Researcher: The target is the pentacotripeptide-repeat region of a PRORP domain-containing protein from Mesangiospermae: MNRRGIPGEPDSYILLIKSYLSKGEPADAKTALDSMIEGGHIPESSLFRSVIESLFEDGRVQTASRVMKSMVEKGVMENMDLVAKILEALFMRGHVEEALGRIDLLMQSGCALQFDSLLSVLAEKGKTIAALKLLDFALREIAV

The starting antibody Fv, numbered sequentially along each chain, is: VH: QVQLVQSGAEVKKPGSSVKVSCKASGYTSRWDSIHWVRQAPGQGLEWIGYIIPYYGFTEYNQKFKDKATITADESTNTAYMELSSLRSEDTAVYYCARGNDGLAYWGQGTLVTVSS VL: DIQMTQSPSTLSASVGDRVTITCSASSSIEDVHWYQQKPGKAPKLLIYTTDKLYSGVPARFSGSGSGTEFTLTISSLQPDDFATYYCHQSSSLPSTFGQGTKVEVK

Predicted complex (target, then binder):
Amino acid sequence: MNRRGIPGEPDSYILLIKSYLSKGEPADAKTALDSMIEGGHIPESSLFRSVIESLFEDGRVQTASRVMKSMVEKGVMENMDLVAKILEALFMRGHVEEALGRIDLLMQSGCALQFDSLLSVLAEKGKTIAALKLLDFALREIAV
Amino acid sequence: QVQLVQSGAEVKKPGSSVKVSCKASGYTSRWDSIHWVRQAPGQGLEWIGYIIPYYGFTEYNQKFKDKATITADESTNTAYMELSSLRSEDTAVYYCARGNDGLAYWGQGTLVTVSS
Amino acid sequence: DIQMTQSPSTLSASVGDRVTITCSASSSIEDVHWYQQKPGKAPKLLIYTTDKLYSGVPARFSGSGSGTEFTLTISSLQPDDFATYYCHQSSSLPSTFGQGTKVEVK
């Protein structure tokens, strides 16, 4: 049952989300996506991708990161190219704690991560402290 | 239940230093951060920085980078903040707080009074 | 640094009133958090990530907004709600708070 006591169909949520995205309203699309998940429906990877991309392009990197977290928690393991872009953007904005926690979640969920690629990007962009934190995390958690 | 218990009030002379402690109890995880926030008398809240005790990772508000040093002892689940070269303007209540999306848990506060 | 400006600075209200507090950011941010603080006590989290009600917080509290404008609403003010309220952003470092809004008895 949805919040109004009327069962929501997955197709109704999908249409609503796509409508918000077409209007350039990613925050409302995210709210509808959250409602779909709370209603017991698991969005497909393409729908997650559309919402995440729209949020990311709107400059809402942390919001995109939260949707990505929901995606992984629901067992949807696709969109790794987009995941890598979000992780990079989190590091660039100084959200090192959030980025590393997302990496930890992805590793625990069995997702393949390109650590050498992430380290290379951080080093190339002069994010030395973030790169050192990522390396320290990797040495403590992956080498075991 | 998560609790943050801080060390007691301090009265300090200008030029000295003080170290405030914040002991966490209850469930903690490797990504839990401990934040420090100050509130001067009659004033609002000001973020100082945080530490992730498990990894020792810190971030500081640049305003406080030469004033505050944040450390932790993961074995005792305790974070510390040392304030150096104290001035009367440093008189404030100093809070530790924990949370990733909003600061959900707060210590009781530590009053640091700097007077000659 | 992102400045957070609350409006009004002081608000006089009666029990039962609908209270709205606004928080304006100097540039676009993703989310705000809202806290309640009573004299001599630590702040208490009410709303996180703009519109999520923290556990144990009464349903009369709600949050909304996006971009640079965010609001905290108390649908029917109760005696326990006379306090100072702060908005808080953590989208950009350093994390910053609004200057506070004191809600006092009319």

Modeller: All structures and binding effects here are predicted by computation, not measured.

Researcher: What happens with heavy F57Y and light S91T?

Modeller: Predicted binding is stronger, and both mutations enter the working design. Heavy Phe57 lies against target Leu100, Lys133 and Asp136; tyrosine keeps Lys133 and trades the others for Val96 and Ile129. Light Thr91 retains the backbone hydrogen bond to target His95. Nearby contacts also shift, and neither mutation can take sole credit.

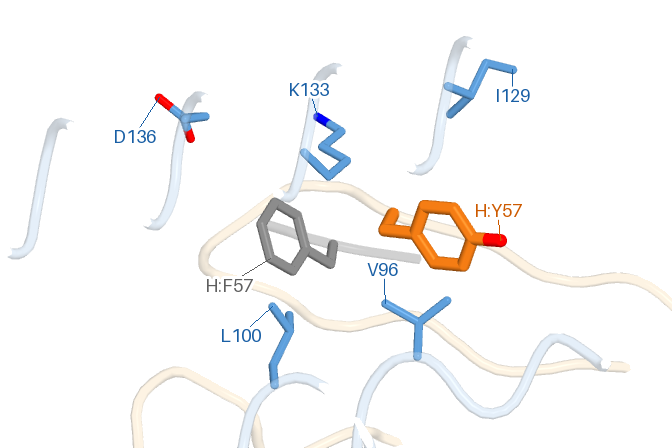
Heavy F57Y near target Val96, Ile129 and Lys133, with the old side chain gray, the new one orange and target residues blue. Each close-up shows one of several predicted models, with close polar atoms joined by dashes; the discussion ignores those that don't recur across predictions.

Researcher: And light E30K with light T91S?

Modeller: The calculation strongly disfavors this candidate and finds no reliable pose. Light Glu30 hydrogen-bonds to the backbone of target Val61, Gln62 and Thr63 and pairs with Arg93. Since light Ser91 merely restores the starting residue, the charge reversal is the likelier cause.

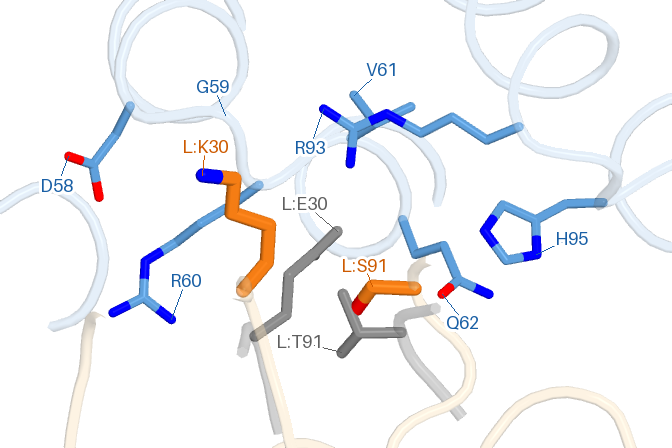
Light E30K and T91S near target Gln62, Arg93 and His95.

Researcher: What about light E30Y alone?

Modeller: Predicted binding is far weaker, with no dependable placement. Tyrosine presumably cannot replace a compact carboxylate that accepts several hydrogen bonds at once.

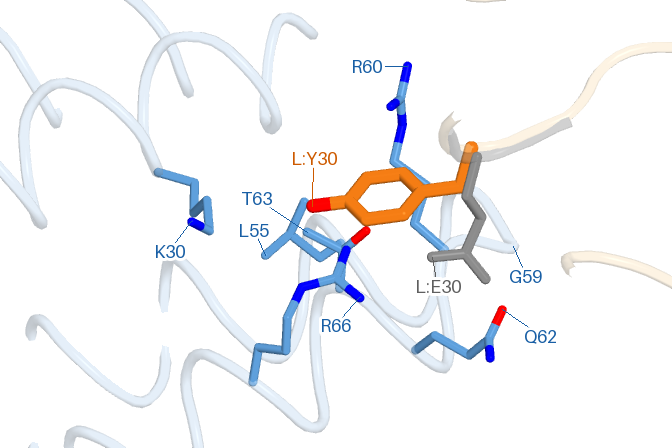
Light E30Y laid onto the earlier design's pose, near target Arg60, Gln62 and Thr63.

Researcher: How does heavy S33D fare?

Modeller: It is expected to be a weaker binder. Heavy Ser33 hydrogen-bonds to target Glu97. Aspartate loses those bonds and puts two negative charges side by side, which probably repel.

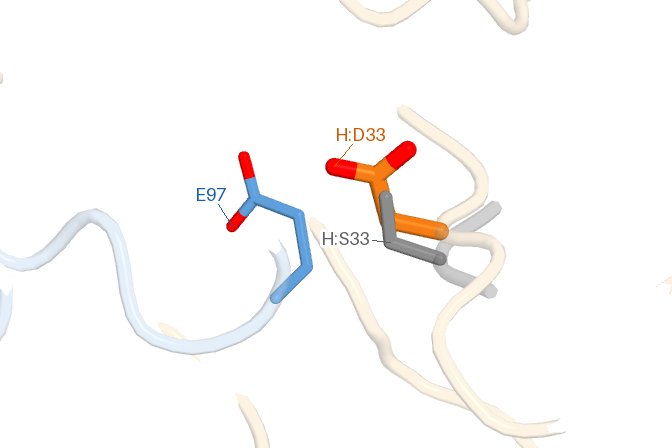
Heavy S33D beside target Glu97.

Researcher: What of heavy Y55Q with light T91R?

Modeller: Predicted binding is much weaker, and the pose is uncertain. Heavy Tyr55 rests against target Leu100, Lys133, Asp136 and Phe137, while light Thr91 bonds to target His95. Glutamine may sacrifice packing, or arginine may crowd its site; the effects cannot be separated.

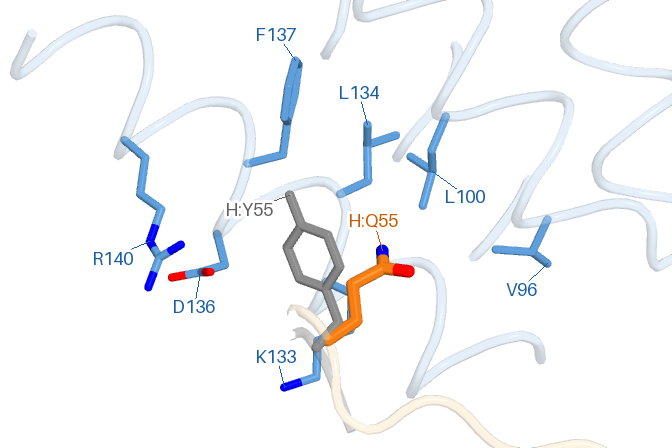
Heavy Y55Q near target Leu100, Lys133 and Phe137.

Researcher: And heavy S33Y with heavy Y54F?

Modeller: The pair is heavily disfavored by the calculation, leaving no trustworthy pose. A ring may not fit where heavy Ser33 meets target Glu97. Phenylalanine also lacks the hydroxyl of heavy Tyr54, which hydrogen-bonds to target Arg140, so either mutation could contribute.

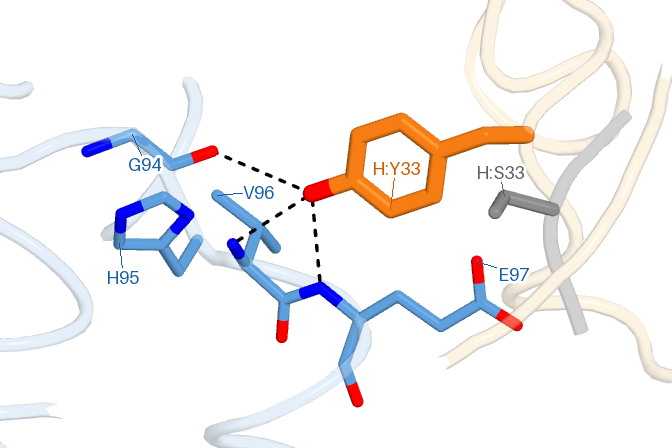
Heavy S33Y near target His95, Val96 and Glu97.

Researcher: What do heavy S33A and heavy N100K do?

Modeller: The calculation favors them, and both join the working design. Heavy Ala33 gives up serine's side-chain hydrogen bond to target Glu97 but keeps the backbone bond and packing. Heavy Asn100 only grazes that glutamate, whereas lysine forms a salt bridge with it. Complementary charge plausibly helps, though neither mutation is isolated.

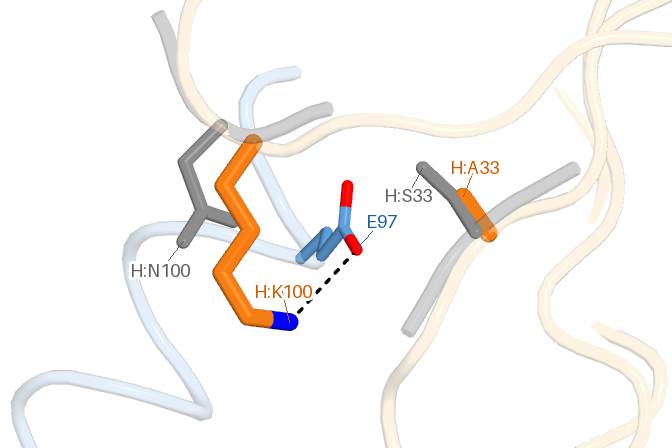
Heavy S33A and N100K around target Glu97.

Researcher: How about heavy Y54V with heavy Y55K?

Modeller: Predicted binding is about the same, so the working design stands. Heavy position 54 loses its hydrogen bond to target Arg140, position 55 leaves target Leu100, and both new residues lean on target Leu134 and Phe137. The fresh packing may offset the losses.

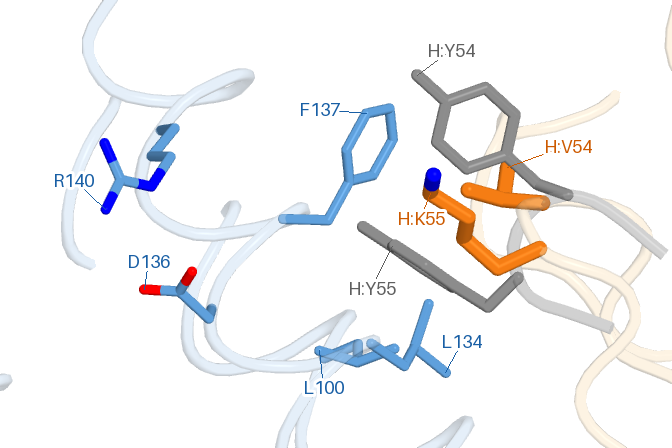
Heavy Y54V and Y55K near target Leu134, Phe137 and Arg140.

Researcher: And heavy Y55F alone?

Modeller: This is expected to be a stronger binder and becomes the working design. Heavy Tyr55 contacts target Leu100 and Phe137, while phenylalanine nestles among target Val96, Leu100, Leu122, Ala130, Lys133 and Leu134. Shedding the hydroxyl probably lets the ring settle into this largely nonpolar patch. Heavy Trp31 also gains a hydrogen bond to target Asp104.

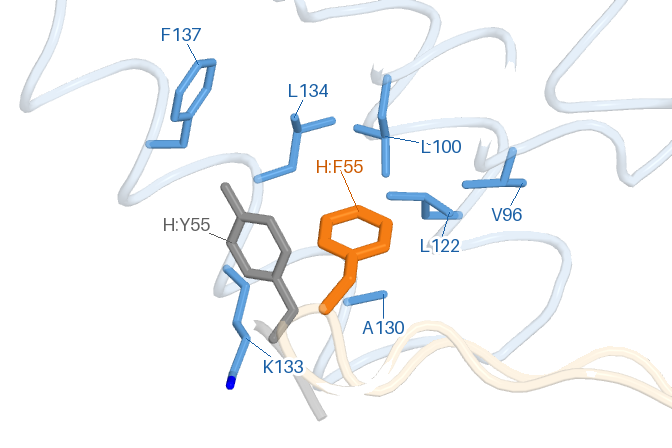
Heavy Y55F among target Val96, Leu100, Leu122 and Leu134.

Researcher: What does heavy Y50F do?

Modeller: The calculation is indifferent, so tyrosine stays. Heavy Tyr50 hydrogen-bonds to the backbone of target Gly94 and Val96, whereas phenylalanine just brushes Gly94. The contacts do not explain why losing both bonds costs so little.

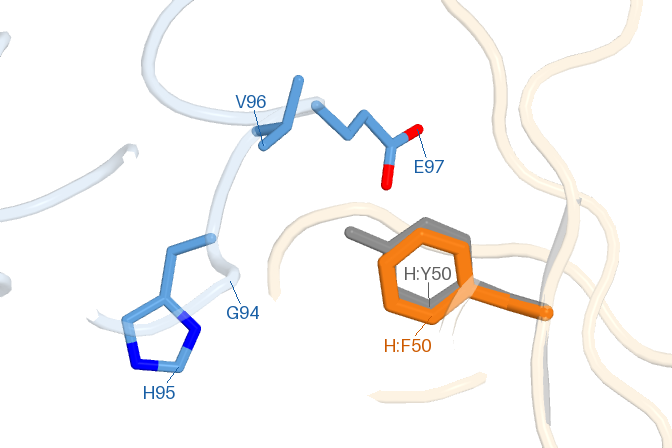
Heavy Y50F near target Gly94 and Val96.

Researcher: And heavy G99V?

Modeller: Predicted binding is essentially unchanged, and glycine is kept. Either residue scarcely reaches target Glu97. Heavy Lys100 loses its salt bridge to that glutamate while light Ser90 gains a backbone hydrogen bond to target Gln62, perhaps an even trade.

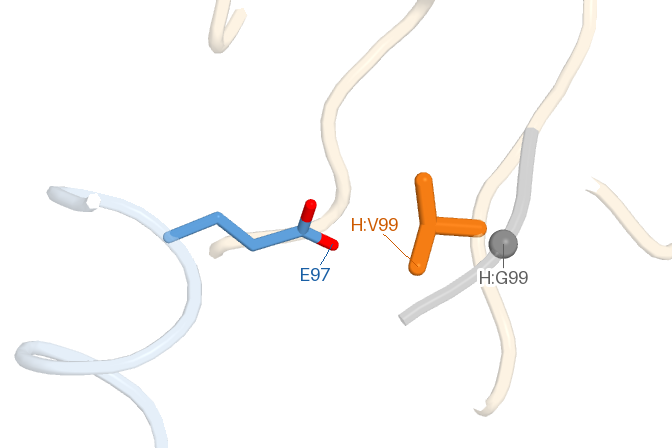
Heavy G99V near target Glu97.

Researcher: How does heavy Y57L fare?

Modeller: It is disfavored by the calculation. Leucine preserves the packing of heavy Tyr57 against target Val96, Lys127 and Ala130, but loses Leu122 and the hydrogen bond to Lys125. Tyrosine's reach and polar tip appear useful here.

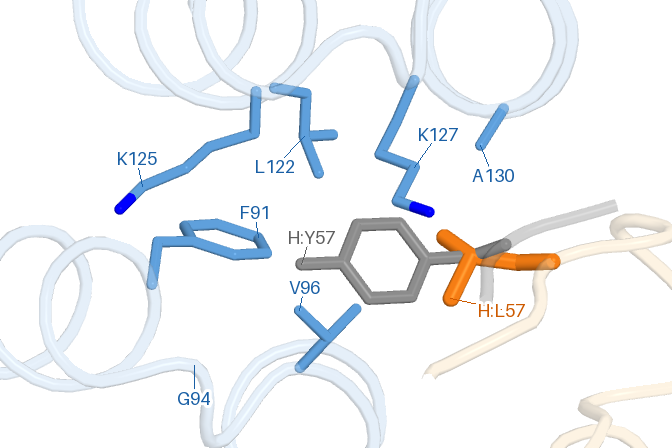
Heavy Y57L near target Val96, Leu122 and Lys125.

Researcher: What about heavy R30K with heavy Y57R?

Modeller: This candidate is expected to be a far weaker binder. Heavy Arg30 only skims target Phe137, and lysine finds no lasting partner. Heavy Arg57 keeps just target Val96 from tyrosine's contacts. Lost packing and a positive charge near target Lys125 and Lys127 are plausible causes, though heavy R30K may contribute.

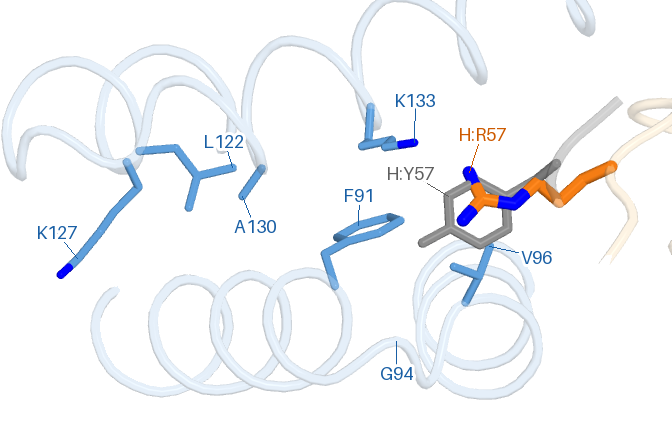
Heavy Y57R near target Val96, Leu122 and Lys127.

Researcher: And heavy Y54E with heavy T58R?

Modeller: Predicted binding holds level, and neither is adopted. Heavy positions 54 and 58 keep their backbone hydrogen bonds to target Lys133 and Lys127, respectively, although threonine's side-chain bond to Lys127 goes. Bonding through the backbone may explain the tolerance.

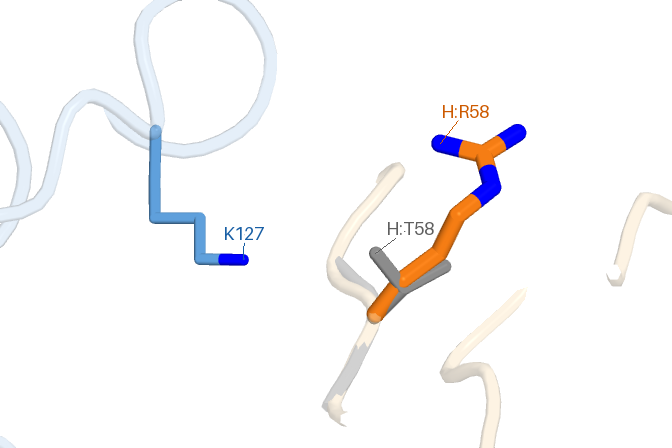
Heavy T58R beside target Lys127.

Researcher: What comes of heavy D101L with light T49I?

Modeller: The calculation shows no real preference, so the working design remains. Heavy Asp101 forms a salt bridge with target Arg66, while leucine makes no stable contact. Light Ile49 presses against that arginine, which threonine hardly reaches, and may compensate.

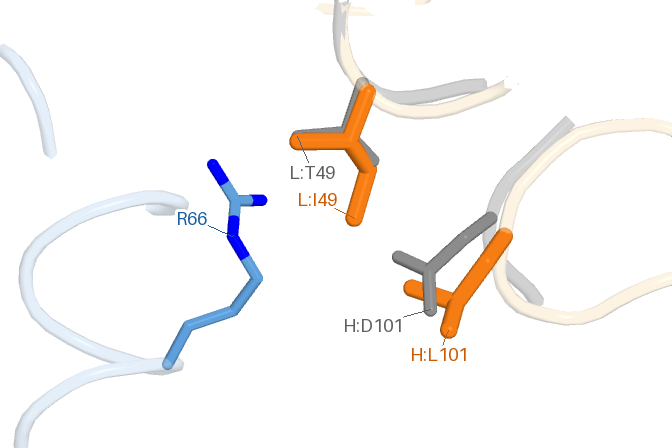
Heavy D101L and light T49I around target Arg66.

Researcher: And heavy A33D with heavy Y50T?

Modeller: Predicted binding is far weaker. Heavy Asp33 brings negative charge to target Glu97 and loses alanine's backbone bond. Heavy Thr50 falls short of target Gly94 and Val96, and heavy Phe55 loses some packing. Repulsion fits the earlier aspartate result, and removing the ring may add to the damage.

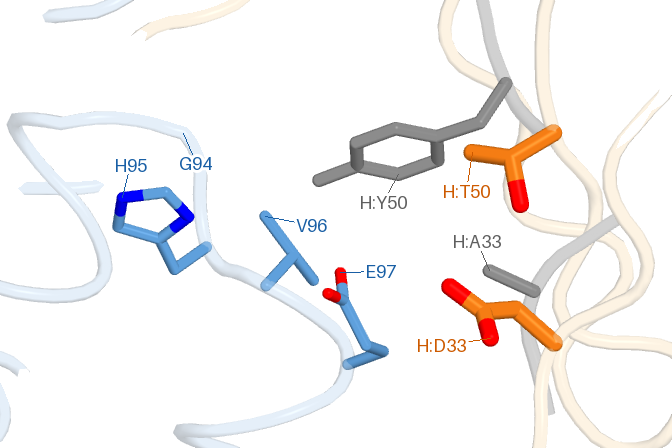
Heavy A33D and Y50T near target Gly94, Val96 and Glu97.

Researcher: Which design is best overall?

Modeller: The one carrying heavy S33A, Y55F, F57Y and N100K with light S91T, whose predicted binding is far stronger than at the start: VH: QVQLVQSGAEVKKPGSSVKVSCKASGYTSRWDAIHWVRQAPGQGLEWIGYIIPYFGYTEYNQKFKDKATITADESTNTAYMELSSLRSEDTAVYYCARGKDGLAYWGQGTLVTVSS VL: DIQMTQSPSTLSASVGDRVTITCSASSSIEDVHWYQQKPGKAPKLLIYTTDKLYSGVPARFSGSGSGTEFTLTISSLQPDDFATYYCHQSTSLPSTFGQGTKVEVK

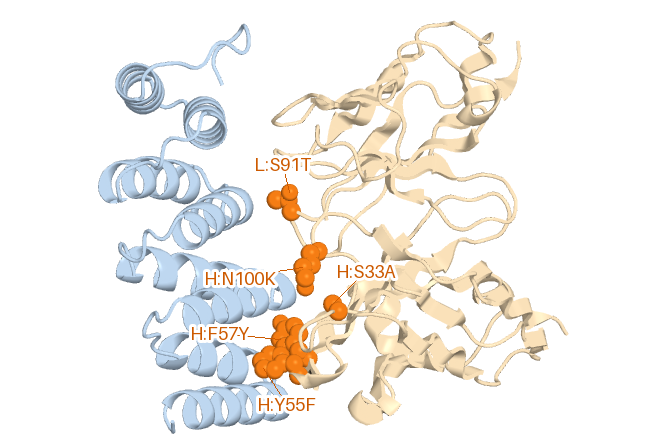
The final complex, with the target pale blue, the binder pale orange and the mutated side chains as orange spheres.

Researcher: What does this target want from a binder?

Modeller: The predictions favor phenylalanine at heavy 55, in the nonpolar patch around target Leu100 and Leu122, and tyrosine at heavy 57, reaching target Lys125. They favor glutamate at light 30, accepting hydrogen bonds from target Val61 through Thr63. Around target Glu97, they prefer a small, uncharged residue at heavy 33 together with lysine at heavy 100. Heavy Trp31 against target Leu100 and Phe137, and light Asp31 against target Arg66, also form part of the modelled interface, though no mutation tests them.

Heavy 54, 58, 99 and 101 appear more forgiving, mostly on evidence from paired mutations, and heavy 50 can spare its hydroxyl. The calculation disfavors aspartate at heavy 33, leucine at heavy 57 and tyrosine at light 30. Paired mutations also warn, less conclusively, against a bulky residue at heavy 33, lysine at light 30, and arginine at heavy 57 or light 91.